# Shaping an antibody Fv against an Alistipes histidine kinase

The target was a histidine kinase from Alistipes: MNGIKKIKQRLFRGYFRVRAHIHVRHWRGHGIHSPFMYGIVRNVFMKDRITGCDTTLYDALRSKRVGHRHAVKIQNLYTHCRLDSFTLIPNVGPPKPASGRNLCILLPDVTLETIAATAHRVSEDKGCMIILSPHRSARHWRFAQQIWQHYPCVSVDRRVMTIYFFNPKLPPQHYRI

The starting Fv, numbered sequentially along each chain, was: VH: QVQLQESGPGLVAPSQSLSITCTVSGFSLSSASMNWVRQPPGKGLEWLGMILYDGTTKYNSALKSRLSISKDNSKSQVFLKMNSLHTDDTARYYCARGGLALMEYWGQGTTLTVSS VL: DIVLTQSPASLSASVGETVTITCRASGNIDFLLAWYQQKQGKSPQLLVYYSSFLADGVPSRFSGSGSGTQYSLKINSLQPDDFGSYYCQHFDRSPITFGGGTKLEIK

Predicted structure:
């Protein structure tokens, strides 16, 4: 079995494990028993426009050519989770302090080595991380899967992004939405 | 402050069993993966196995029939058990913490001598 | 199992010199490689992770590089504190393995 088929098979098995606990795609939040994830589905993923007053993250993502619809979802996630700072990688601005309330966003052109090092640091900080375009290669997708296999987290696999919450107060769960 | 400390019997006879305890502080075992590594005198490092945050274990292929790793999250302790000891098992035994088996924090190690 | 082959097994160098230690993997480990320093009688200490990232507190005269199956650790301007043993370690798959080590001795 080649590496691409093996990676696809592991992703499929990950989907079934999430389905055994929580399945969001089929019921628009029905069957989700995590108040944390239910709130994200309802207030972030089901919204098509920015629902709060803050557009700072949206504007930053748009300046990095992140699409409108994705930038809206990310801004709403940032607002809903009450995060207070963000870091875009690669970052041309000053470094931000590491904290559990920082949202770290890895843009599509970032090397896999940088993704790996960022995941290590954000996990230690108990923070939040988004990988944009994780399906751009089998190699990127294989590593995205390794993150939740080895670091306790709530992970959310959307086709265009993978979101990780390393907060240890959240029971580890892995969603495909 | 992350701290790890190994404790073990020091001297054990061949064919007997080893039990070594790693006591940790400064973090929760429910949110960390732990590794066991040994180093025979004058030789290199050998990975023995690991226990993931969720209790999943993985072992060195050559040793897995003799090894058992377990933990007690409430006592902040990780355990290494090894059966059927040989004199070749004489080594310094370390526990180490890190994600994806990246070993960022190490204990001081404890020496095991297997001798009749 | 992935075998890591370190070269050289031992190396003598003077303070101020630049040295390079290599680690070859028997299969692709895709940057998932770390370097450790171990001083005589001490526990190993992480120097480099994910092939090229320095651990906290490691001086910038250390640098790691490589991908696929070929990796190296470079130490510029050797200091007295740099003498000891160096190990590479992969963590791409189970089982985790270490290289055989490189002993760096003062000339």
């Amino acid at each position: 079995m080649n590496g691409i088929k093996k990676i696809k098979q592991r992703l499929f098995r990950g989907y079934f494990r999430v389905r055994a606990h929580i399945h969001v795609r089929h019921w628009r939040g029905h069957g989700i028993h995590s108040p944390f994830m239910y709130g994200i589905v309802r207030n972030v993923f089901m919204k098509d426009r920015i629902t709060g007053c803050d557009t700072t993250l949206y504007d930053a993502l748009r300046s990095k050519r992140v699409g409108h619809r994705h930038a809206v979802k990310i801004q709403n996630l940032y607002t809903h989770c009450r995060l207070d700072s963000f870091t875009l990688i690669p970052n041309v601005g000053p470094p931000k302090p590491a904290s559990g309330r920082n949202l770290c966003i890895l843009l599509p052109d970032v090397t896999l080595e940088t993704i790996a090092a960022t995941a290590h640091r954000v996990s230690e900080d108990k923070g939040c991380m988004i990988i944009l375009s994780p399906h751009r290669s089998a190699r990127h997708w294989r590593f995205a899967q390794q993150i939740w296999q080895h670091y306790p987290c709530v992970s959310v696999d959307r086709r265009v992004m993978t979101i990780y919450f390393f907060n240890p107060k959240l029971p580890p769960q892995h969603y495909r939405i | 402050q992350v701290q790890l400390q190994e404790s073990g019997p020091g001297l054990v006879a061949p064919s007997q069993s080893l039990s070594i305890t790693c006591t940790v502080s400064g973090f929760s075992l429910s949110s960390a993966s732990m590794n066991w590594v040994r180093q025979p005198p004058g030789k290199g490092l050998e990975w023995l196995g690991m226990i993931l945050y969720d209790g999943t274990t993985k072992y060195n292929s050559a040793l897995k029939s003799r090894l058992s790793i377990s933990k007690d999250n409430s006592k902040s302790q990780v355990f290494l058990k090894m059966n059927s000891l040989h004199t070749d098992d004489t080594a310094r035994y370390y526990c180490a913490r890190g994600g994806l088996a990246l070993m960022e924090y190490w204990g001081q190690g404890t020496t095991l001598t297997v001798s009749s | 199992d992935i075998v890591l082959t370190q070269s050289p097994a031992s190396l003598s160098a003077s303070v101020g010199e630049t040295v390079t230690i290599t680690c070859r993997a028997s299969g692709n480990i895709d940057f998932l490689l770390a370097w450790y320093q171990q001083k005589q009688g001490k526990s190993p200490q992480l120097l480099v992770y994910y092939s090229s990232f320095l651990a906290d507190g490691v001086p910038s005269r250390f640098s790691g590089s490589g991908s696929g199956t070929q990796y190296s650790l470079k130490i510029n301007s050797l200091q007295p504190d740099d003498f000891g043993s160096y190990y590479c370690q992969h963590f791409d798959r189970s089982p985790i393995t270490f290289g055989g080590g490189t002993k760096l001795e003062i000339k």

All structures and binding effects described here were predicted by computation, and none was measured.

## CDR-H2 and the surface around CDR-L2

The first candidate, VH S33L/VL Y49N, was predicted to bind more weakly than the starting design. VL Y49, a framework residue, had rested against target A117 and H120, while VH S33 only grazed target H150. The candidate could not be placed reliably on the target. Asparagine may have been too short to cover the helix, or leucine too bulky beside H150.

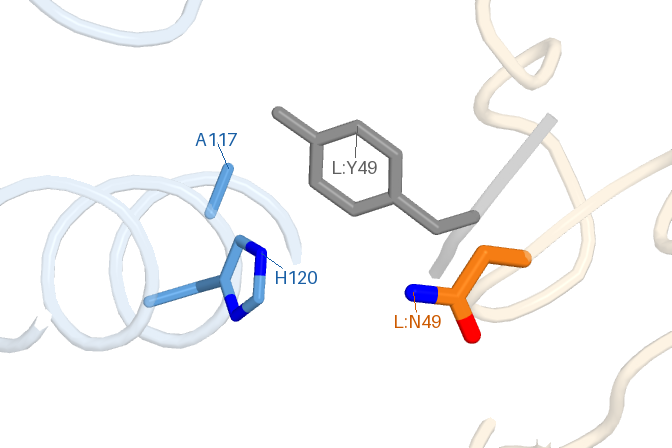
VL Y49N near target A117 and H120, with the old side chain gray, the new one orange and target residues blue. In every panel, a dashed line is a polar contact in that particular model; only those that persist from model to model count as bonds in the text.

VH Y53N/VL F53V also weakened predicted binding. VH Y53 had packed against target H150, P152 and P172, and VL F53 against target E113 and A117. Flat rings suit proline and alanine surfaces, so removing two probably cost packing, although the new arrangement was uncertain.

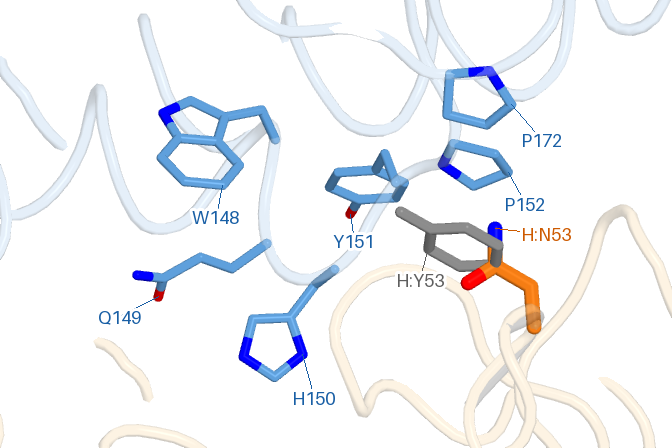
VH Y53N, laid onto the earlier pose, with target W148 through P152 and P172.

With VH L52I/Y53L, the Fv was again expected to bind more weakly than the start. VH L52 had only brushed target Q149 and H150, making the lost tyrosine the likelier cause. No dependable pose emerged, but the result suggested that hydrophobicity alone might not replace that ring.

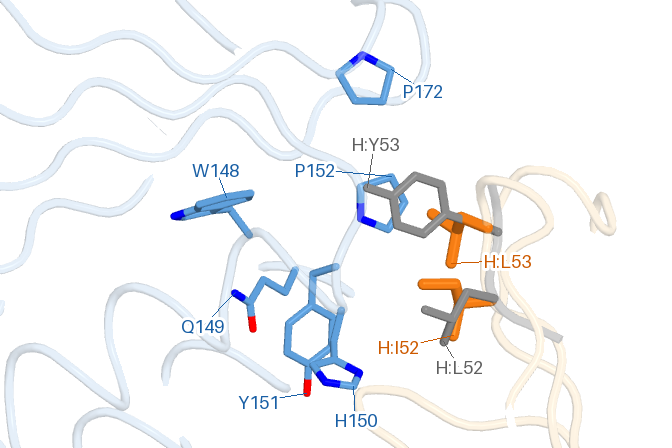
VH L52I/Y53L, laid onto the earlier pose, with target W148 through P152 and P172.

VH L52W/VL D56H was predicted to bind more weakly. VL D56 had formed a salt bridge with target R121, which a mostly neutral histidine would not reproduce. Tryptophan might also have crowded target Q149 and H150, but the candidate's placement was too doubtful to tell.

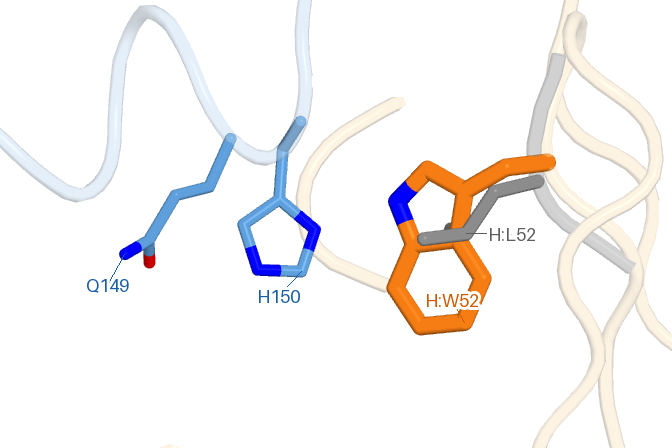
VH L52W, overlaid on the earlier pose, beside target Q149 and H150.

For VH Y53S/VL D56K, modelled binding was weaker, and the start remained the best design so far. Serine removed the ring beside target P152, and lysine put a positive charge where target R121 had found a negative partner. Either could explain the lack of a settled pose.

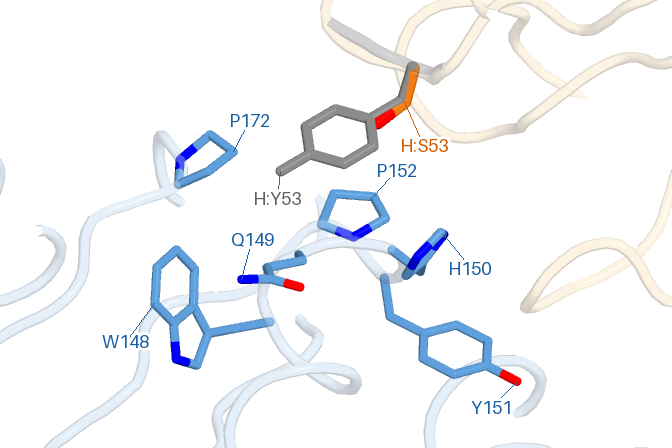
VH Y53S, overlaid on the earlier pose, with target W148 through P152 and P172.

## CDR-H3 and the light-chain loops

VH G98A/L100W was predicted to bind more tightly and became the best design so far. VH L100 had packed against target F143, H150 and Y151. Tryptophan kept those neighbors and also reached target Q146, its broad indole plausibly covering this aromatic patch better. VH position 98 made no lasting target contact before or after, though alanine could have helped by stiffening the loop.

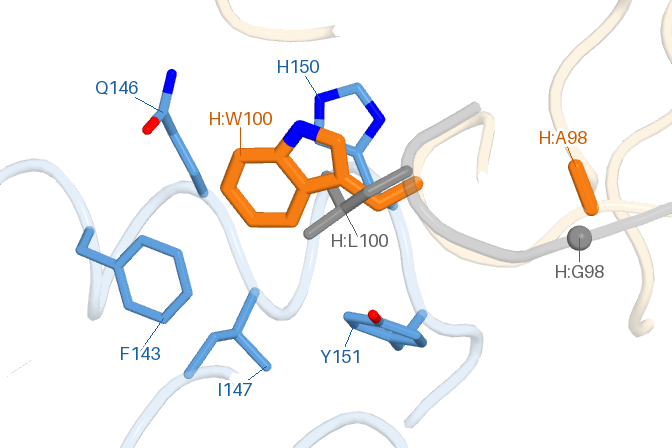
VH G98A/L100W with target F143, Q146, I147, H150 and Y151.

Against that design, VL D30Y/D56E was expected to bind far more weakly. The aspartates had formed salt bridges with target R139 and R121, respectively, and the candidate found no convincing orientation. Tyrosine removed one charge, while glutamate kept the other on a longer arm that may have fitted poorly.

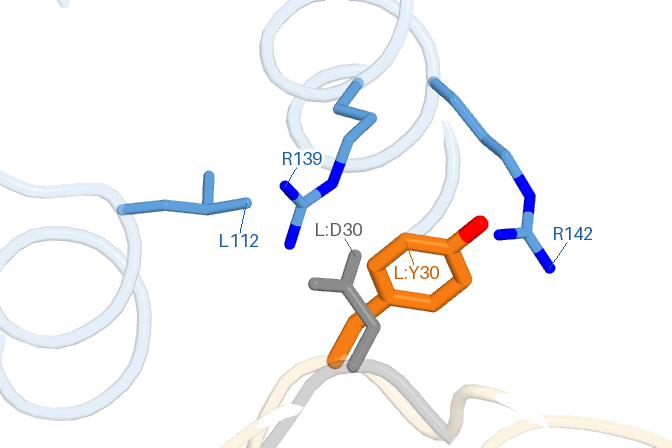
VL D30Y, laid onto the earlier pose, near target L112, R139 and R142.

VH S30T/VL F53I likewise gave much weaker predicted binding, with no trustworthy pose. VH S30 had no consistent target contact, so suspicion fell on VL F53. Branched isoleucine probably could not lie across target E113 and A117 as the ring had.

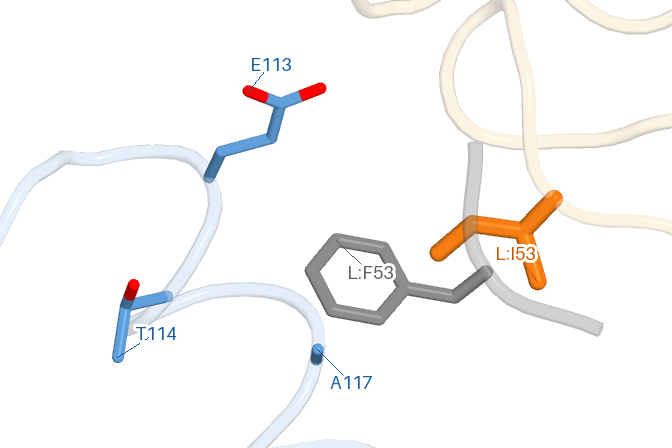
VL F53I beside target E113, T114 and A117.

## CDR-H1, CDR-L1 and the aromatic contacts

The VH S31Q/VL L32F candidate was computed to bind more tightly, and both edits were kept. VH S31 had just skimmed target P152 and P168, whereas the longer glutamine packed against P168. Similarly, VL F32 settled against target F143, which leucine had hardly reached. Both edits appeared to close small gaps, though their contributions could not be separated.

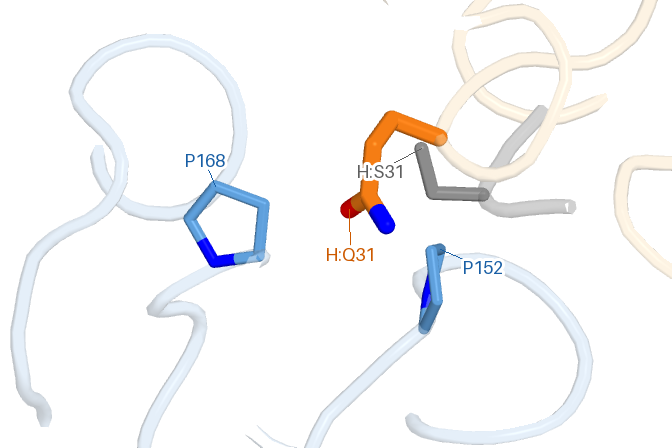
VH S31Q with target P152 and P168.

VH Y53S/VL F53P was predicted to bind far more weakly than the best design so far. There, VH Y53 packed against target P152 and hydrogen-bonded to the backbone of target W148, a span that serine was unlikely to match. Proline removed the VL ring from target E113 and A117 and may have distorted CDR-L2. The new contacts could not be established.

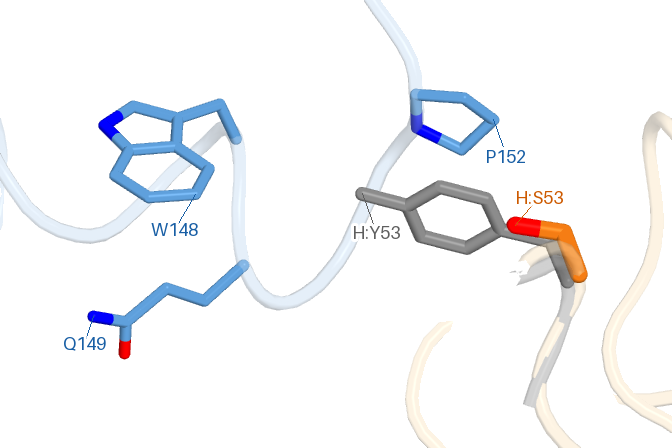
VH Y53S, superimposed on the earlier pose, near target W148, Q149 and P152.

With VH W100N/E104H, predicted binding was weaker. VH W100 had packed against target H150 in the preceding model; asparagine hydrogen-bonded to H150 and packed against both it and Y151. VH H104 preserved glutamate's hydrogen bond to target H120 while removing a negative charge near target E124. These seemingly favorable contacts did not explain the decline.

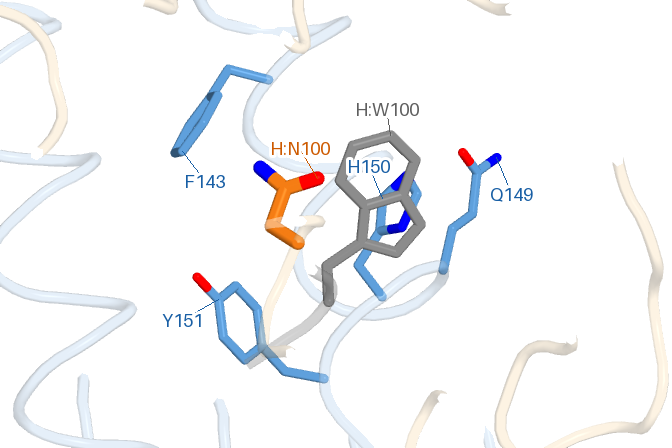
VH W100N with target F143, Q149, H150 and Y151.

VH R97N/VL F31L was expected to bind much more weakly. VH R97 had formed a salt bridge with target E124, and VL F31 had covered target L112, E113 and A116. The candidate's position was unresolved, but losing a charge pair and a ring together plausibly loosened separate parts of the interface.

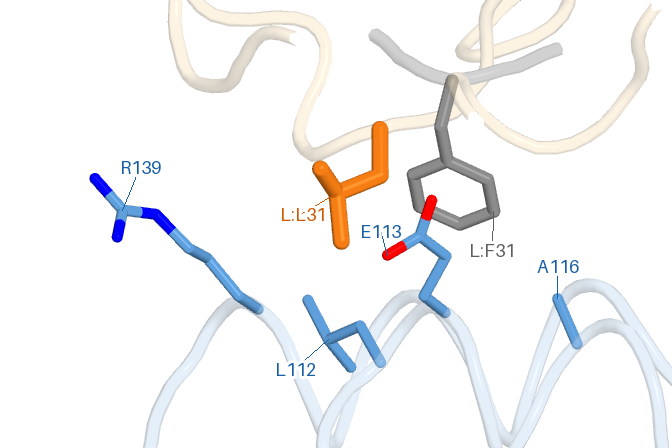
VL F31L with target L112, E113, A116 and R139.

## The heavy-chain loops around target H120 and Y151

For VH G99I/VL F53M, modelled binding was far weaker, and no reliable complex formed. VH G99 had lain at the edge of target H120 and Y151, where isoleucine may have crowded the target or strained the loop. Flexible methionine may also have replaced the ring poorly at target E113 and A117.

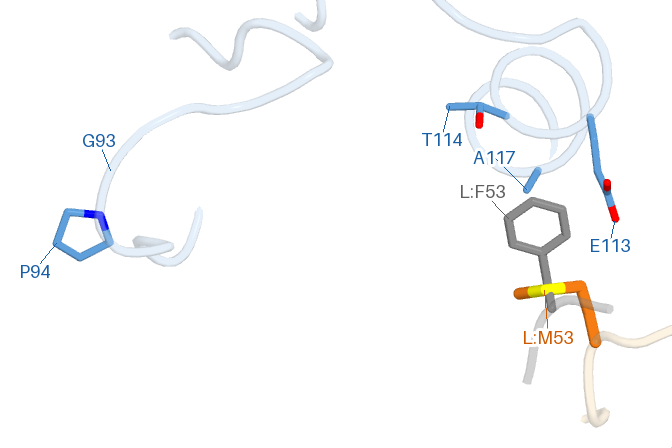
VL F53M with target G93, P94, E113, T114 and A117.

VH A32Y/L102I was predicted to bind more tightly and became the best design so far. VH A32 had made no persistent target contact, but tyrosine was long enough to hydrogen-bond to target K126. VH I102 packed against target H120 as leucine had, and the unchanged VH Y53 gained packing on target H150. The benefit may have come from the new bond, a subtle reseating, or both.

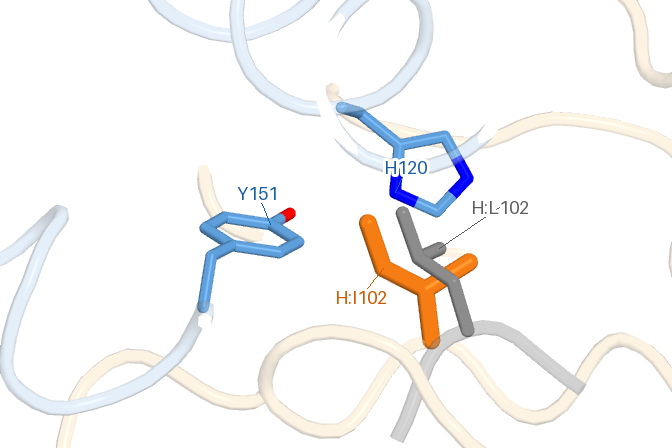
VH L102I beside target H120 and Y151.

Adding VH D54K/G99S tightened predicted binding further, and both edits were retained. VH S99 packed against target Y151, which glycine had only grazed, suggesting room for a small side chain. VH K54 lightly touched target W148 and Q149, whereas aspartate had no stable contact. The serine offered the more visible explanation, but the charge reversal could also have mattered.

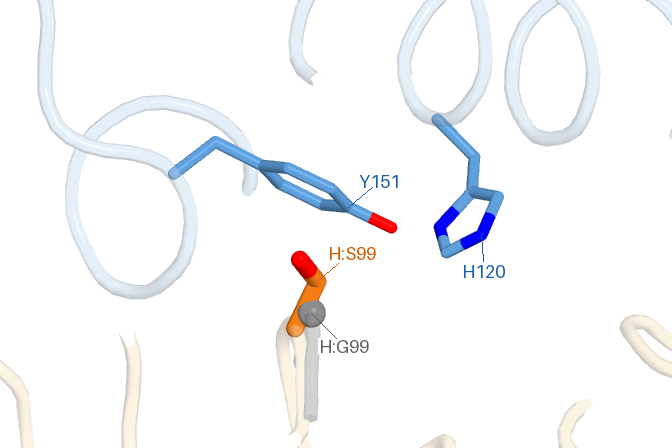
VH G99S beside target H120 and Y151.

## The whole interface

The best design overall carried VH S31Q/A32Y/D54K/G98A/G99S/L100W/L102I and VL L32F, and was predicted to bind far more tightly than the start, with a confidently modelled interface.

Its sequence was: VH: QVQLQESGPGLVAPSQSLSITCTVSGFSLSQYSMNWVRQPPGKGLEWLGMILYKGTTKYNSALKSRLSISKDNSKSQVFLKMNSLHTDDTARYYCARASWAIMEYWGQGTTLTVSS VL: DIVLTQSPASLSASVGETVTITCRASGNIDFFLAWYQQKQGKSPQLLVYYSSFLADGVPSRFSGSGSGTQYSLKINSLQPDDFGSYYCQHFDRSPITFGGGTKLEIK

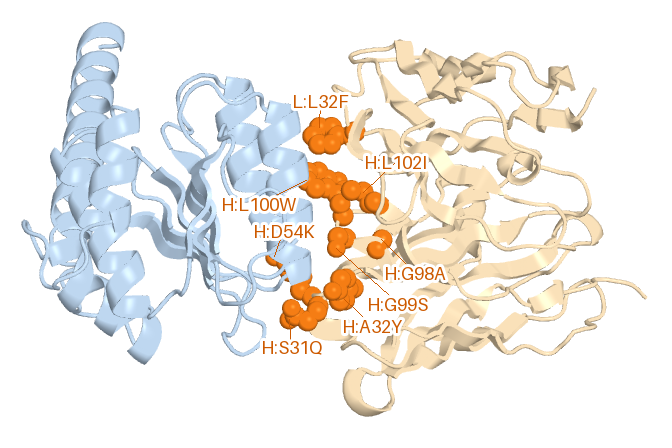
The final complex, with the target pale blue, the binder pale orange and side chains that differ from the start as orange spheres.

The predictions favored aromatic rings along the target helix from L112 to H120, supplied by VL F31, Y49, Y50 and F53, with aliphatic VH I102 against H120. They also favored rings on the target surface from F143 to P152, supplied by VL F32, VH W100 and VH Y53. Complementary charges accompanied this packing: VL D30, VL D56 and VH R97 paired with target R139, R121 and E124, respectively.

Predicted gains came with side chains that reached further while established contacts stayed in place: VH Q31 toward the target prolines, VH Y32 toward target E124 and K126, and a small VH S99 against target Y151. Because every candidate carried two edits, no single effect was isolated. Taken together, however, the predictions argued against disturbing the salt bridges, putting a bulky branched residue at VH 99, or giving up the ring at position 53 of either chain, even for another hydrophobic side chain.